Redesigning a minibinder against the toxin RelE2

The target was the toxin RelE2 from Caulobacterales.

Target sequence: MAQVVWTWRALADLTAIRDYIGQFSPLAAQRMALRLKTAADSLAEYPERGRLATATLRELVVVPPYVIRYYVADGLVHIVRIRHAARL

Starting binder sequence: MTLAEILNGNPPIFILYAIAKKKGLEELYKKIMRKWLRKKYGLSPATIERILRIAKKNHEVLKEDEQQ

Computed backbone of the complex, before any changes:
Amino acid sequence: MAQVVWTWRALADLTAIRDYIGQFSPLAAQRMALRLKTAADSLAEYPERGRLATATLRELVVVPPYVIRYYVADGLVHIVRIRHAARL
Amino acid sequence: MTLAEILNGNPPIFILYAIAKKKGLEELYKKIMRKWLRKKYGLSPATIERILRIAKKNHEVLKEDEQQ
Repeated sequence: MAQVVWTWRALADLTAIRDYIGQFSPLAAQRMALRLKTAADSLAEYPERGRLATATLRELVVVPPYVIRYYVADGLVHIVRIRHAARL
Repeated sequence: MTLAEILNGNPPIFILYAIAKKKGLEELYKKIMRKWLRKKYGLSPATIERILRIAKKNHEVLKEDEQQ
């Protein structure tokens, strides 16, 4: 089972998403942040679940409208970005 | 303490690499980070070099992502 590392940029993305949704509903923001974190952390069990986006990057697309971009290296899953699909 | 826990608990490892790379100070970053990681965690030289490689790779991948 791989270990999951959250980069600073991915944490900043998650925080920005939580802050944005939180303007409308603190509860919805909490639920979305948990869904995103849980989905990313689940890659520990199946790191190749996401589709290849580049030669290096994979995308996990199970929490619309957000896409989790990550790569697998050094026995670790590296969460590098959480992006809104419309802003790719 | 696992490698993932160290990386997750220390965002400056990644942030400072990006700043140092942009300013041409990568060797200074490595020198400071080697000393700091050894003092804080008692890590082996091999583990420290692995962390530095991870920081570099992370920067490279983020640049690749920006080109999408």

Every structure and binding outcome described here was predicted by computation, not measured.

The first trial made the replacements I54E and V61F in the binder's fourth helix, where Ile54 rested on target Asp74 and Val61 on target Leu57, Tyr71 and Val80. The variant was predicted to bind far more weakly and could not be placed reliably on the target. Charge repulsion from Asp74 or crowding by the phenylalanine ring could have been responsible. The starting design remained the parent sequence, the best so far and the basis for further replacements.

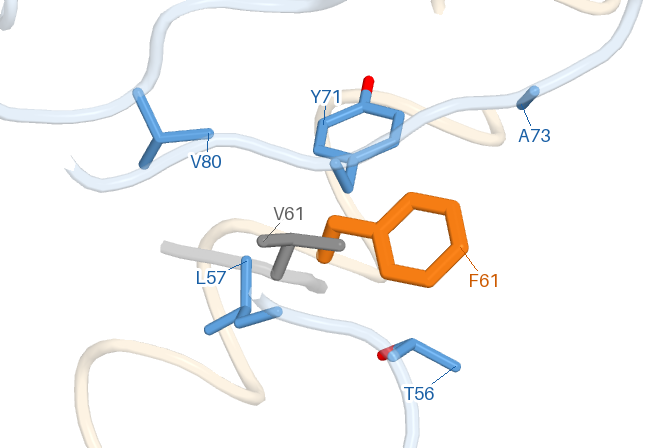
V61F is shown with the old side chain gray, the new one orange and target residues, including Leu57, Tyr71 and Val80, blue. Here and below, any dashes link polar atoms that lie close in one sampled model; the description keeps to bonds found in a majority of the models.

Trial 2 made Q68S at the binder's C-terminus, where glutamine only grazed target Thr54 and Arg69. This design was superior by the score and became the parent sequence. Ser68 formed a hydrogen bond with Arg69, a contact that a short side chain may hold more readily than a long, flexible one.

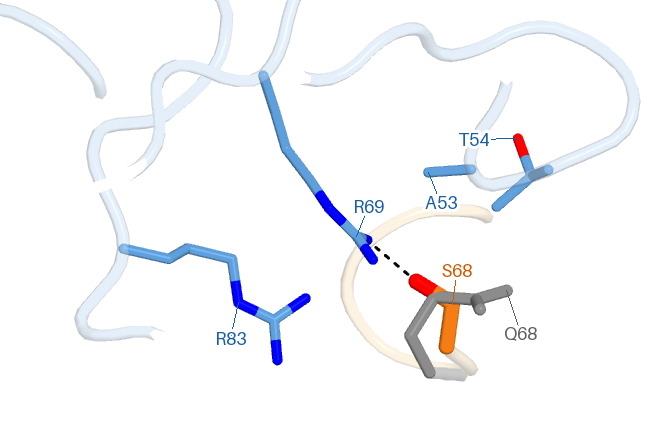
Q68S is shown near target Thr54, Arg69 and Arg83.

Trial 3 combined A4L in the first helix with I15L in the second. Ala4 had touched target Gln3, and Ile15 target Trp8. The model rated the variant less likely to bind, and it was dropped. Leu15 kept Trp8, Leu4 additionally reached target Val4 and Val5, and binder Pro11 and Phe14 gained contacts. However, binder Leu3 left target Leu76 and binder Ile54 left target Asp74, suggesting a shifted fit.

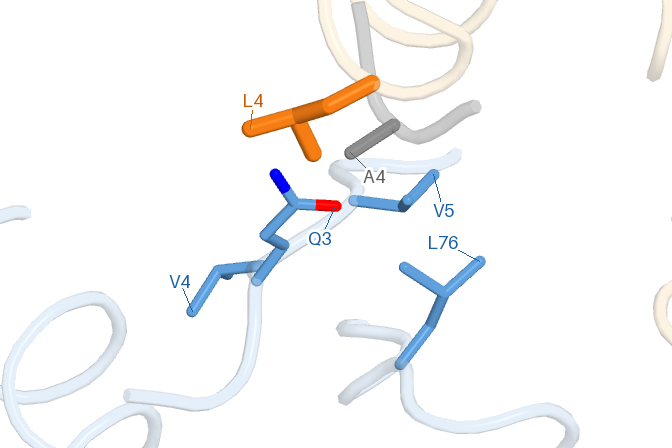
A4L is shown beside target Gln3, Val4, Val5 and Leu76.

Trial 4 tested N8K in the first helix. Asn8 lay against target Val5 and hydrogen-bonded to the backbone of target Val4 and Trp6. Predicted binding weakened, so asparagine stayed. Lysine merely brushed Val4. An amide can both donate and accept hydrogen bonds along a strand's edge, whereas lysine's amine only donates, which probably explains the loss.

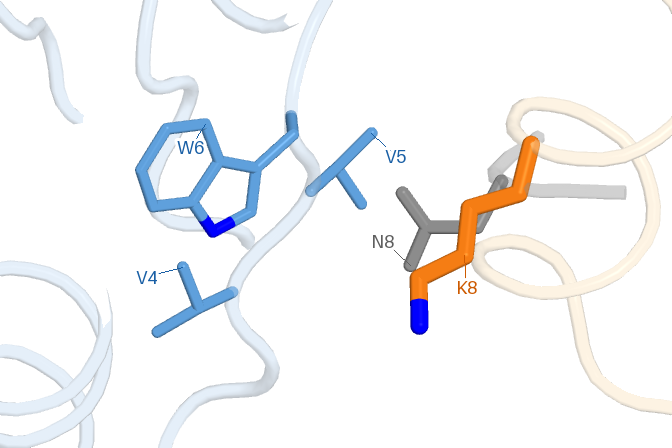
N8K is shown against target Val4, Val5 and Trp6.

Trial 5 changed both ends of the binder with T2S and S68Q. Thr2 had both touched and hydrogen-bonded to target Gln3, while Ser68 bonded to target Arg69. The pair was inferior by the score and was discarded. Both new residues kept the hydrogen bonds, so the Arg69 bond was not unique to serine. Ser2 no longer nestled against Gln3, and either its missing methyl group or glutamine's flexibility may have been costly.

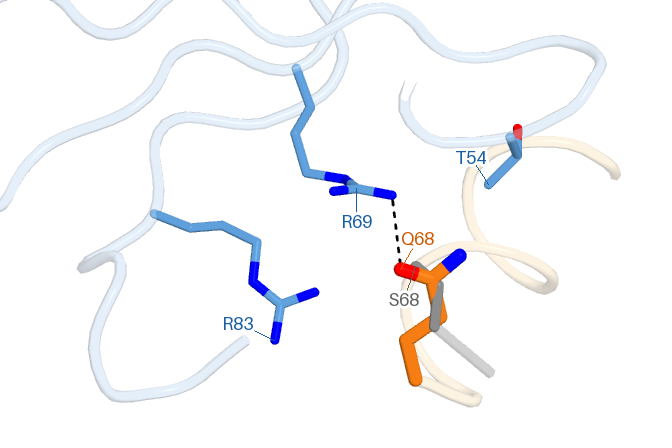
S68Q is shown near target Thr54, Arg69 and Arg83.

In trial 6, K57E and E64N altered the fourth helix. Lys57 had leaned on target Tyr71, and Glu64 had hydrogen-bonded to target Thr54 and Thr56. The variant was far less likely to bind, by the model, and was set aside. No dependable complex emerged. Glu57 may have been repelled by nearby target Asp74, or Asn64 may have been too short to reach the threonines.

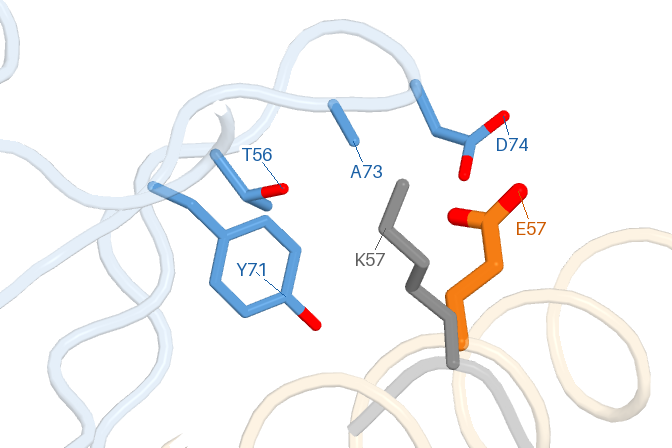
K57E is shown with target Thr56, Tyr71 and Asp74.

Trial 7 introduced I54W, E64H and D65E. Ile54 had contacted target Asp74, Glu64 the same threonines, and Asp65 target Arg69, Arg81 and Arg83 through salt bridges. Far weaker binding was predicted, with no trustworthy placement, and the parent sequence stood. The new rings may have fitted poorly, and glutamate, although still negative, may have carried its charge too far out.

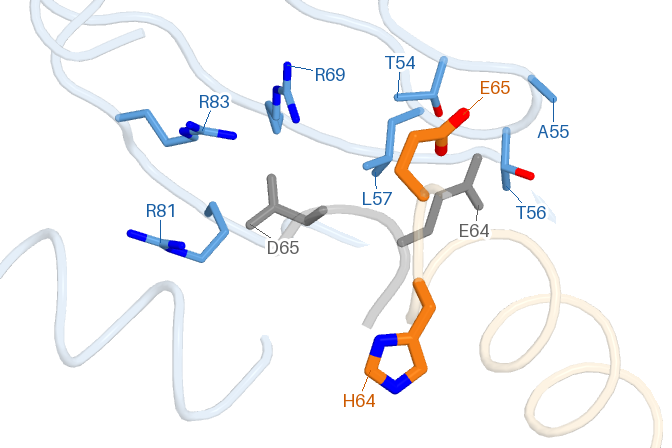
D65E and E64H are laid onto the earlier design's pose near target Thr54, Thr56, Arg69, Arg81 and Arg83.

Trial 8 tested A4L alone, at the alanine touching target Gln3. It was inferior by the score and was not kept. Leu4 reached target Val5, binder Arg53 formed a salt bridge with target Asp74, and binder Ile54 moved from Asp74 to target His78. Meanwhile binder Leu3 lost target Leu76, and binder Asn8 lost its bond to target Val4. The extra bulk probably disturbed how the first helix sat.

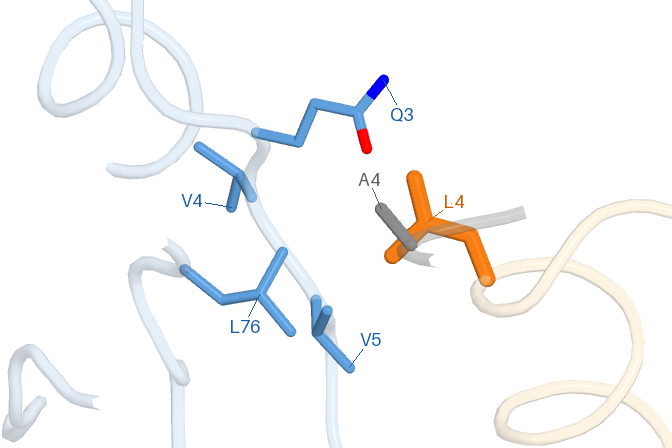
A4L is shown with target Gln3, Val4, Val5 and Leu76.

Trial 9 paired A4M with I54N, replacing residues that lay on target Gln3 and Asp74, respectively. The variant was predicted to bind much more weakly and was rejected. Its position on the target was uncertain, but methionine may have crowded the first helix, and asparagine offered less nonpolar surface than isoleucine.

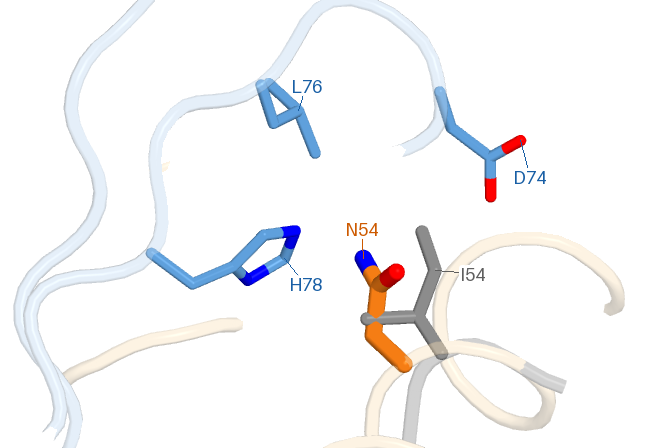
I54N is shown near target Asp74, Leu76 and His78.

Trial 10 made N58H in the fourth helix, where asparagine had only marginal contact with target Thr7 and Tyr71. Predicted binding was essentially unchanged, and the parent sequence was retained. Histidine settled against Thr7, apparently adding too little to matter.

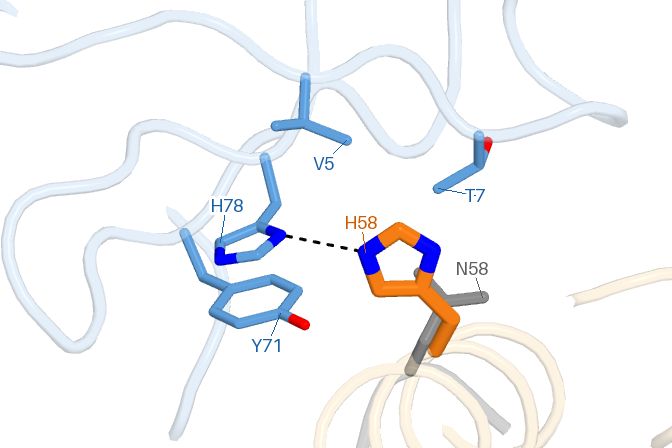
N58H is shown among target Thr7, Tyr71 and His78.

Trial 11 brought together L7F, V61T and L62M. Leu7 had rested on target Val5, Val61 on target Leu57, Tyr71 and Val80, and Leu62 on target Arg9, Val80 and Arg81. The result was far inferior by the score, lacked a reliable binding arrangement and was dropped. A hydroxyl in Val61's nonpolar surroundings or a bulky ring at position 7 could have hurt, though no replacement was isolated.

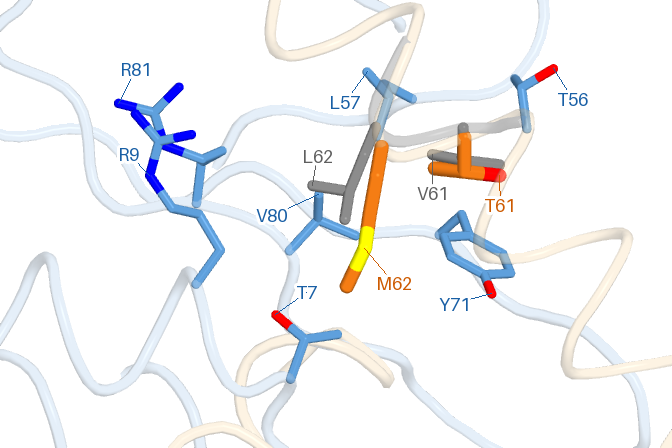
V61T and L62M are laid onto the earlier design's pose near target Arg9, Leu57, Tyr71 and Val80.

Trial 12 combined P11Q, in the second helix, with N58I and L62E. Pro11 had skimmed target Trp8, Asn58 had skimmed target Thr7 and Tyr71, and Leu62 lay on target Arg9, Val80 and Arg81. This design was predicted to bind more tightly and became the parent sequence. Gln11 pressed against Trp8 and hydrogen-bonded to the backbone of target Trp6 and Trp8. Ile58 met target His78, while Glu62 made only faint contacts. Binder Glu64 gained a bond to the backbone of target Ala55, and binder Ile54 left target Asp74. Extending the backbone bonding begun by binder Asn8 is a plausible explanation, although credit belongs to the set.

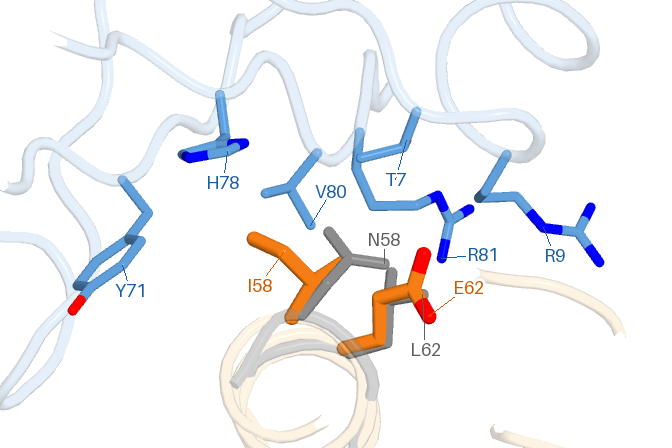
L62E and N58I are shown with target Thr7, Arg9, His78 and Val80.

Trial 13 made P12F and I58R. Pro12, in the second helix, had no consistent target contact, and Ile58 touched target His78. The model found this variant more likely to bind, and both replacements were carried forward. Phe12 also lacked a lasting contact, while Arg58 lay against target Thr7. Binder Ile54 regained target Asp74 and binder Asp65 reached target Val80, but binder Ile15, Lys57 and Val61 loosened from target Trp8, Tyr71 and Val80, respectively. These exchanges did not clearly explain the gain.

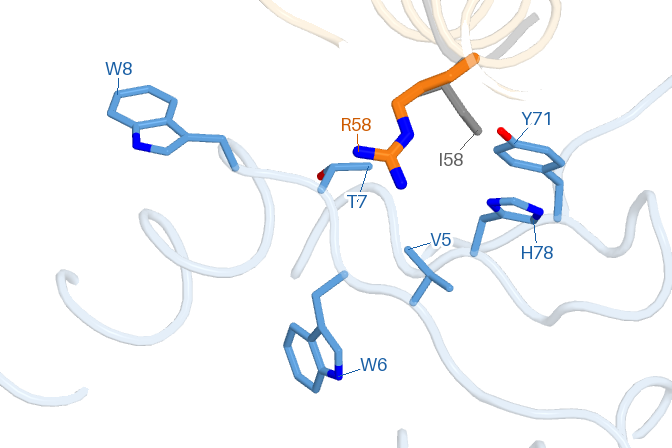
I58R is shown near target Thr7, Tyr71 and His78.

Trial 14 restored starting residues through Q11P, R58N and S68Q. Gln11 had bonded to the target backbone at Trp6 and Trp8, Arg58 touched target Thr7, and Ser68 bonded to target Arg69. Predicted binding fell sharply, so the parent sequence stood. Pro11 still touched Trp8 but made no backbone bonds, Asn58 bonded to target Tyr71, and Gln68 only grazed target Arg83. New packing by binder Leu3, Phe14 and Ile15 did not compensate, suggesting that the lost hydrogen bonds mattered more.

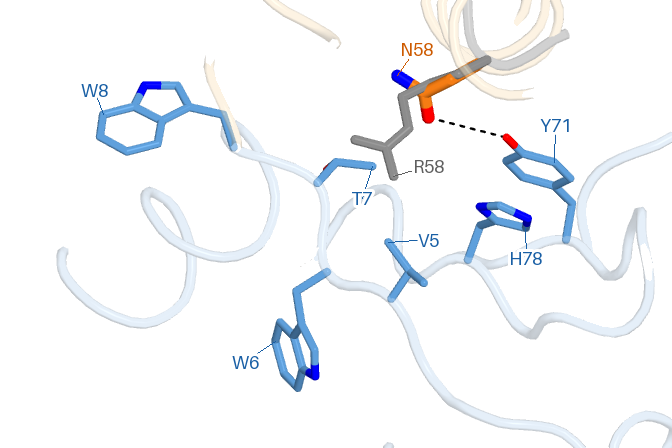
R58N is shown near target Thr7, Tyr71 and His78.

Trial 15 tested T2Y, R50Y and I54R. Thr2 had bonded to target Gln3, while in the fourth helix Arg50 bonded to the backbone of target Asp74 and Ile54 rested on that residue. The variant was far inferior by the score and was discarded. With no credible complex the cause was unclear, but offering arginine to the acidic Asp74 did not rescue the combination.

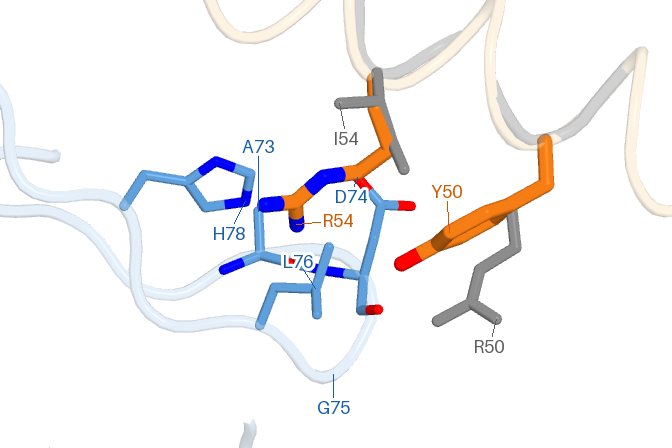
R50Y and I54R are laid onto the earlier design's pose near target Asp74, Gly75 and Leu76.

Trial 16 introduced L7W, E64L and D65G. Leu7 had contacted target Val5, Glu64 bonded to target Thr54 and Thr56, and Asp65 paired with target Arg69 and Arg81. Binding became far less likely, by the model, which found no convincing placement, and nothing was kept. Losing both carboxylates probably removed important polar anchors, though glycine's flexibility or tryptophan's bulk could also have contributed.

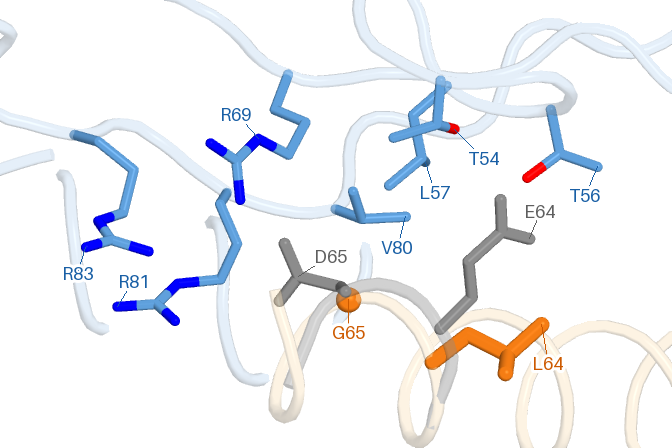
D65G and E64L are shown with target Thr54, Thr56, Arg69 and Arg81.

Trial 17 made K57R, at a lysine that by now scarcely reached target Thr56 and Tyr71. The variant was about level by the score, and lysine stayed. Arginine touched target Ala73 and formed a salt bridge with target Asp74, whose benefit may have been offset by the cost of shedding water.

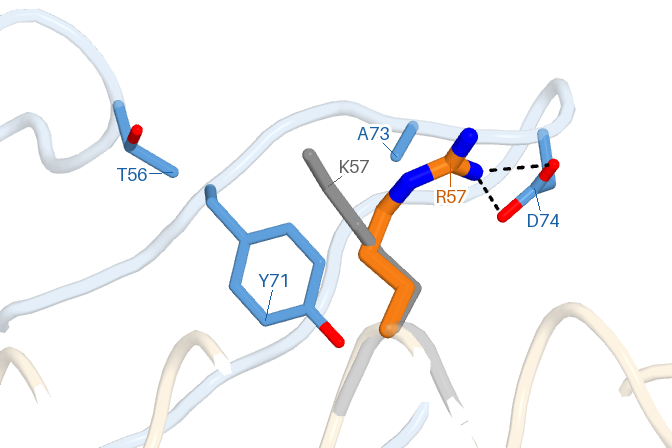
K57R is shown beside target Tyr71, Ala73 and Asp74.

Trial 18 tested Q67A at the end of the fourth helix, where glutamine had no persistent target contact. Predicted binding stayed about the same, and the replacement was not adopted. Alanine did not engage the target either, suggesting that this side chain contributed little.

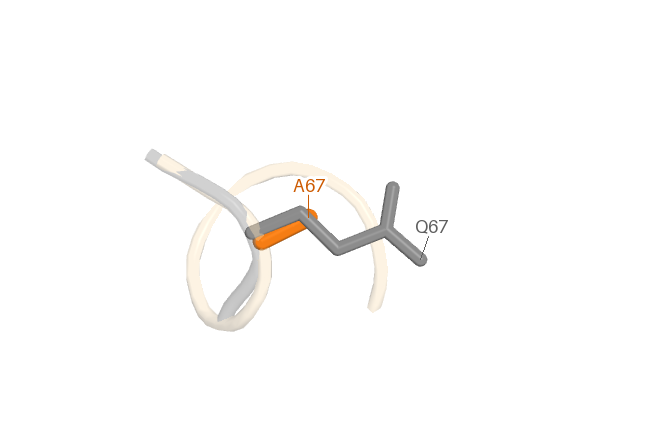
Q67A is shown with no target residue close enough to draw.

The best design overall came from trial 13. It differed from the start by P11Q, P12F, N58R, L62E and Q68S, was far superior to it by the score, and had a confidently modelled interface.

Final binder sequence: MTLAEILNGNQFIFILYAIAKKKGLEELYKKIMRKWLRKKYGLSPATIERILRIAKKRHEVEKEDEQS

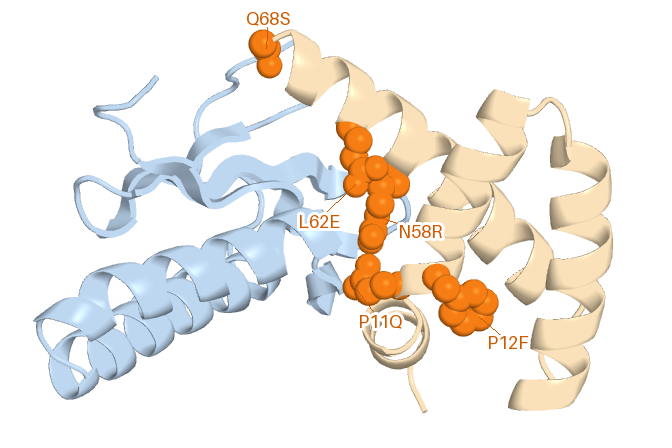
The final complex is shown with the target pale blue, the binder pale orange and side chains that differ from the start as orange spheres.

The predictions favored amide side chains at binder positions 8 and 11, bonding to the target backbone from Val4 to Trp8, with the clearest evidence for Asn8. Nearby, they favored a small Ala4, with binder Thr2 and Leu7 resting on target Gln3 and Val5. Along the fourth helix, the preferred design set Arg50 and Ile54 against target Asp74, a compact nonpolar Val61 against target Leu57 and Tyr71, Glu64 against target Thr54 and Thr56, and the short acid Asp65 against target Arg69 and Arg81. These helix positions were only changed in combinations, so their individual importance remained an inference, as did that of binder Phe12, Arg58 and Glu62. A small polar Ser68 beside target Arg69 was favored on its own.

The predictions argued against bulk at binder position 4 and lysine at 8, and against combinations that replaced Ile54, Val61 or the acidic pair at 64 and 65. Extra contacts alone, even a new salt bridge, did not ensure tighter predicted binding.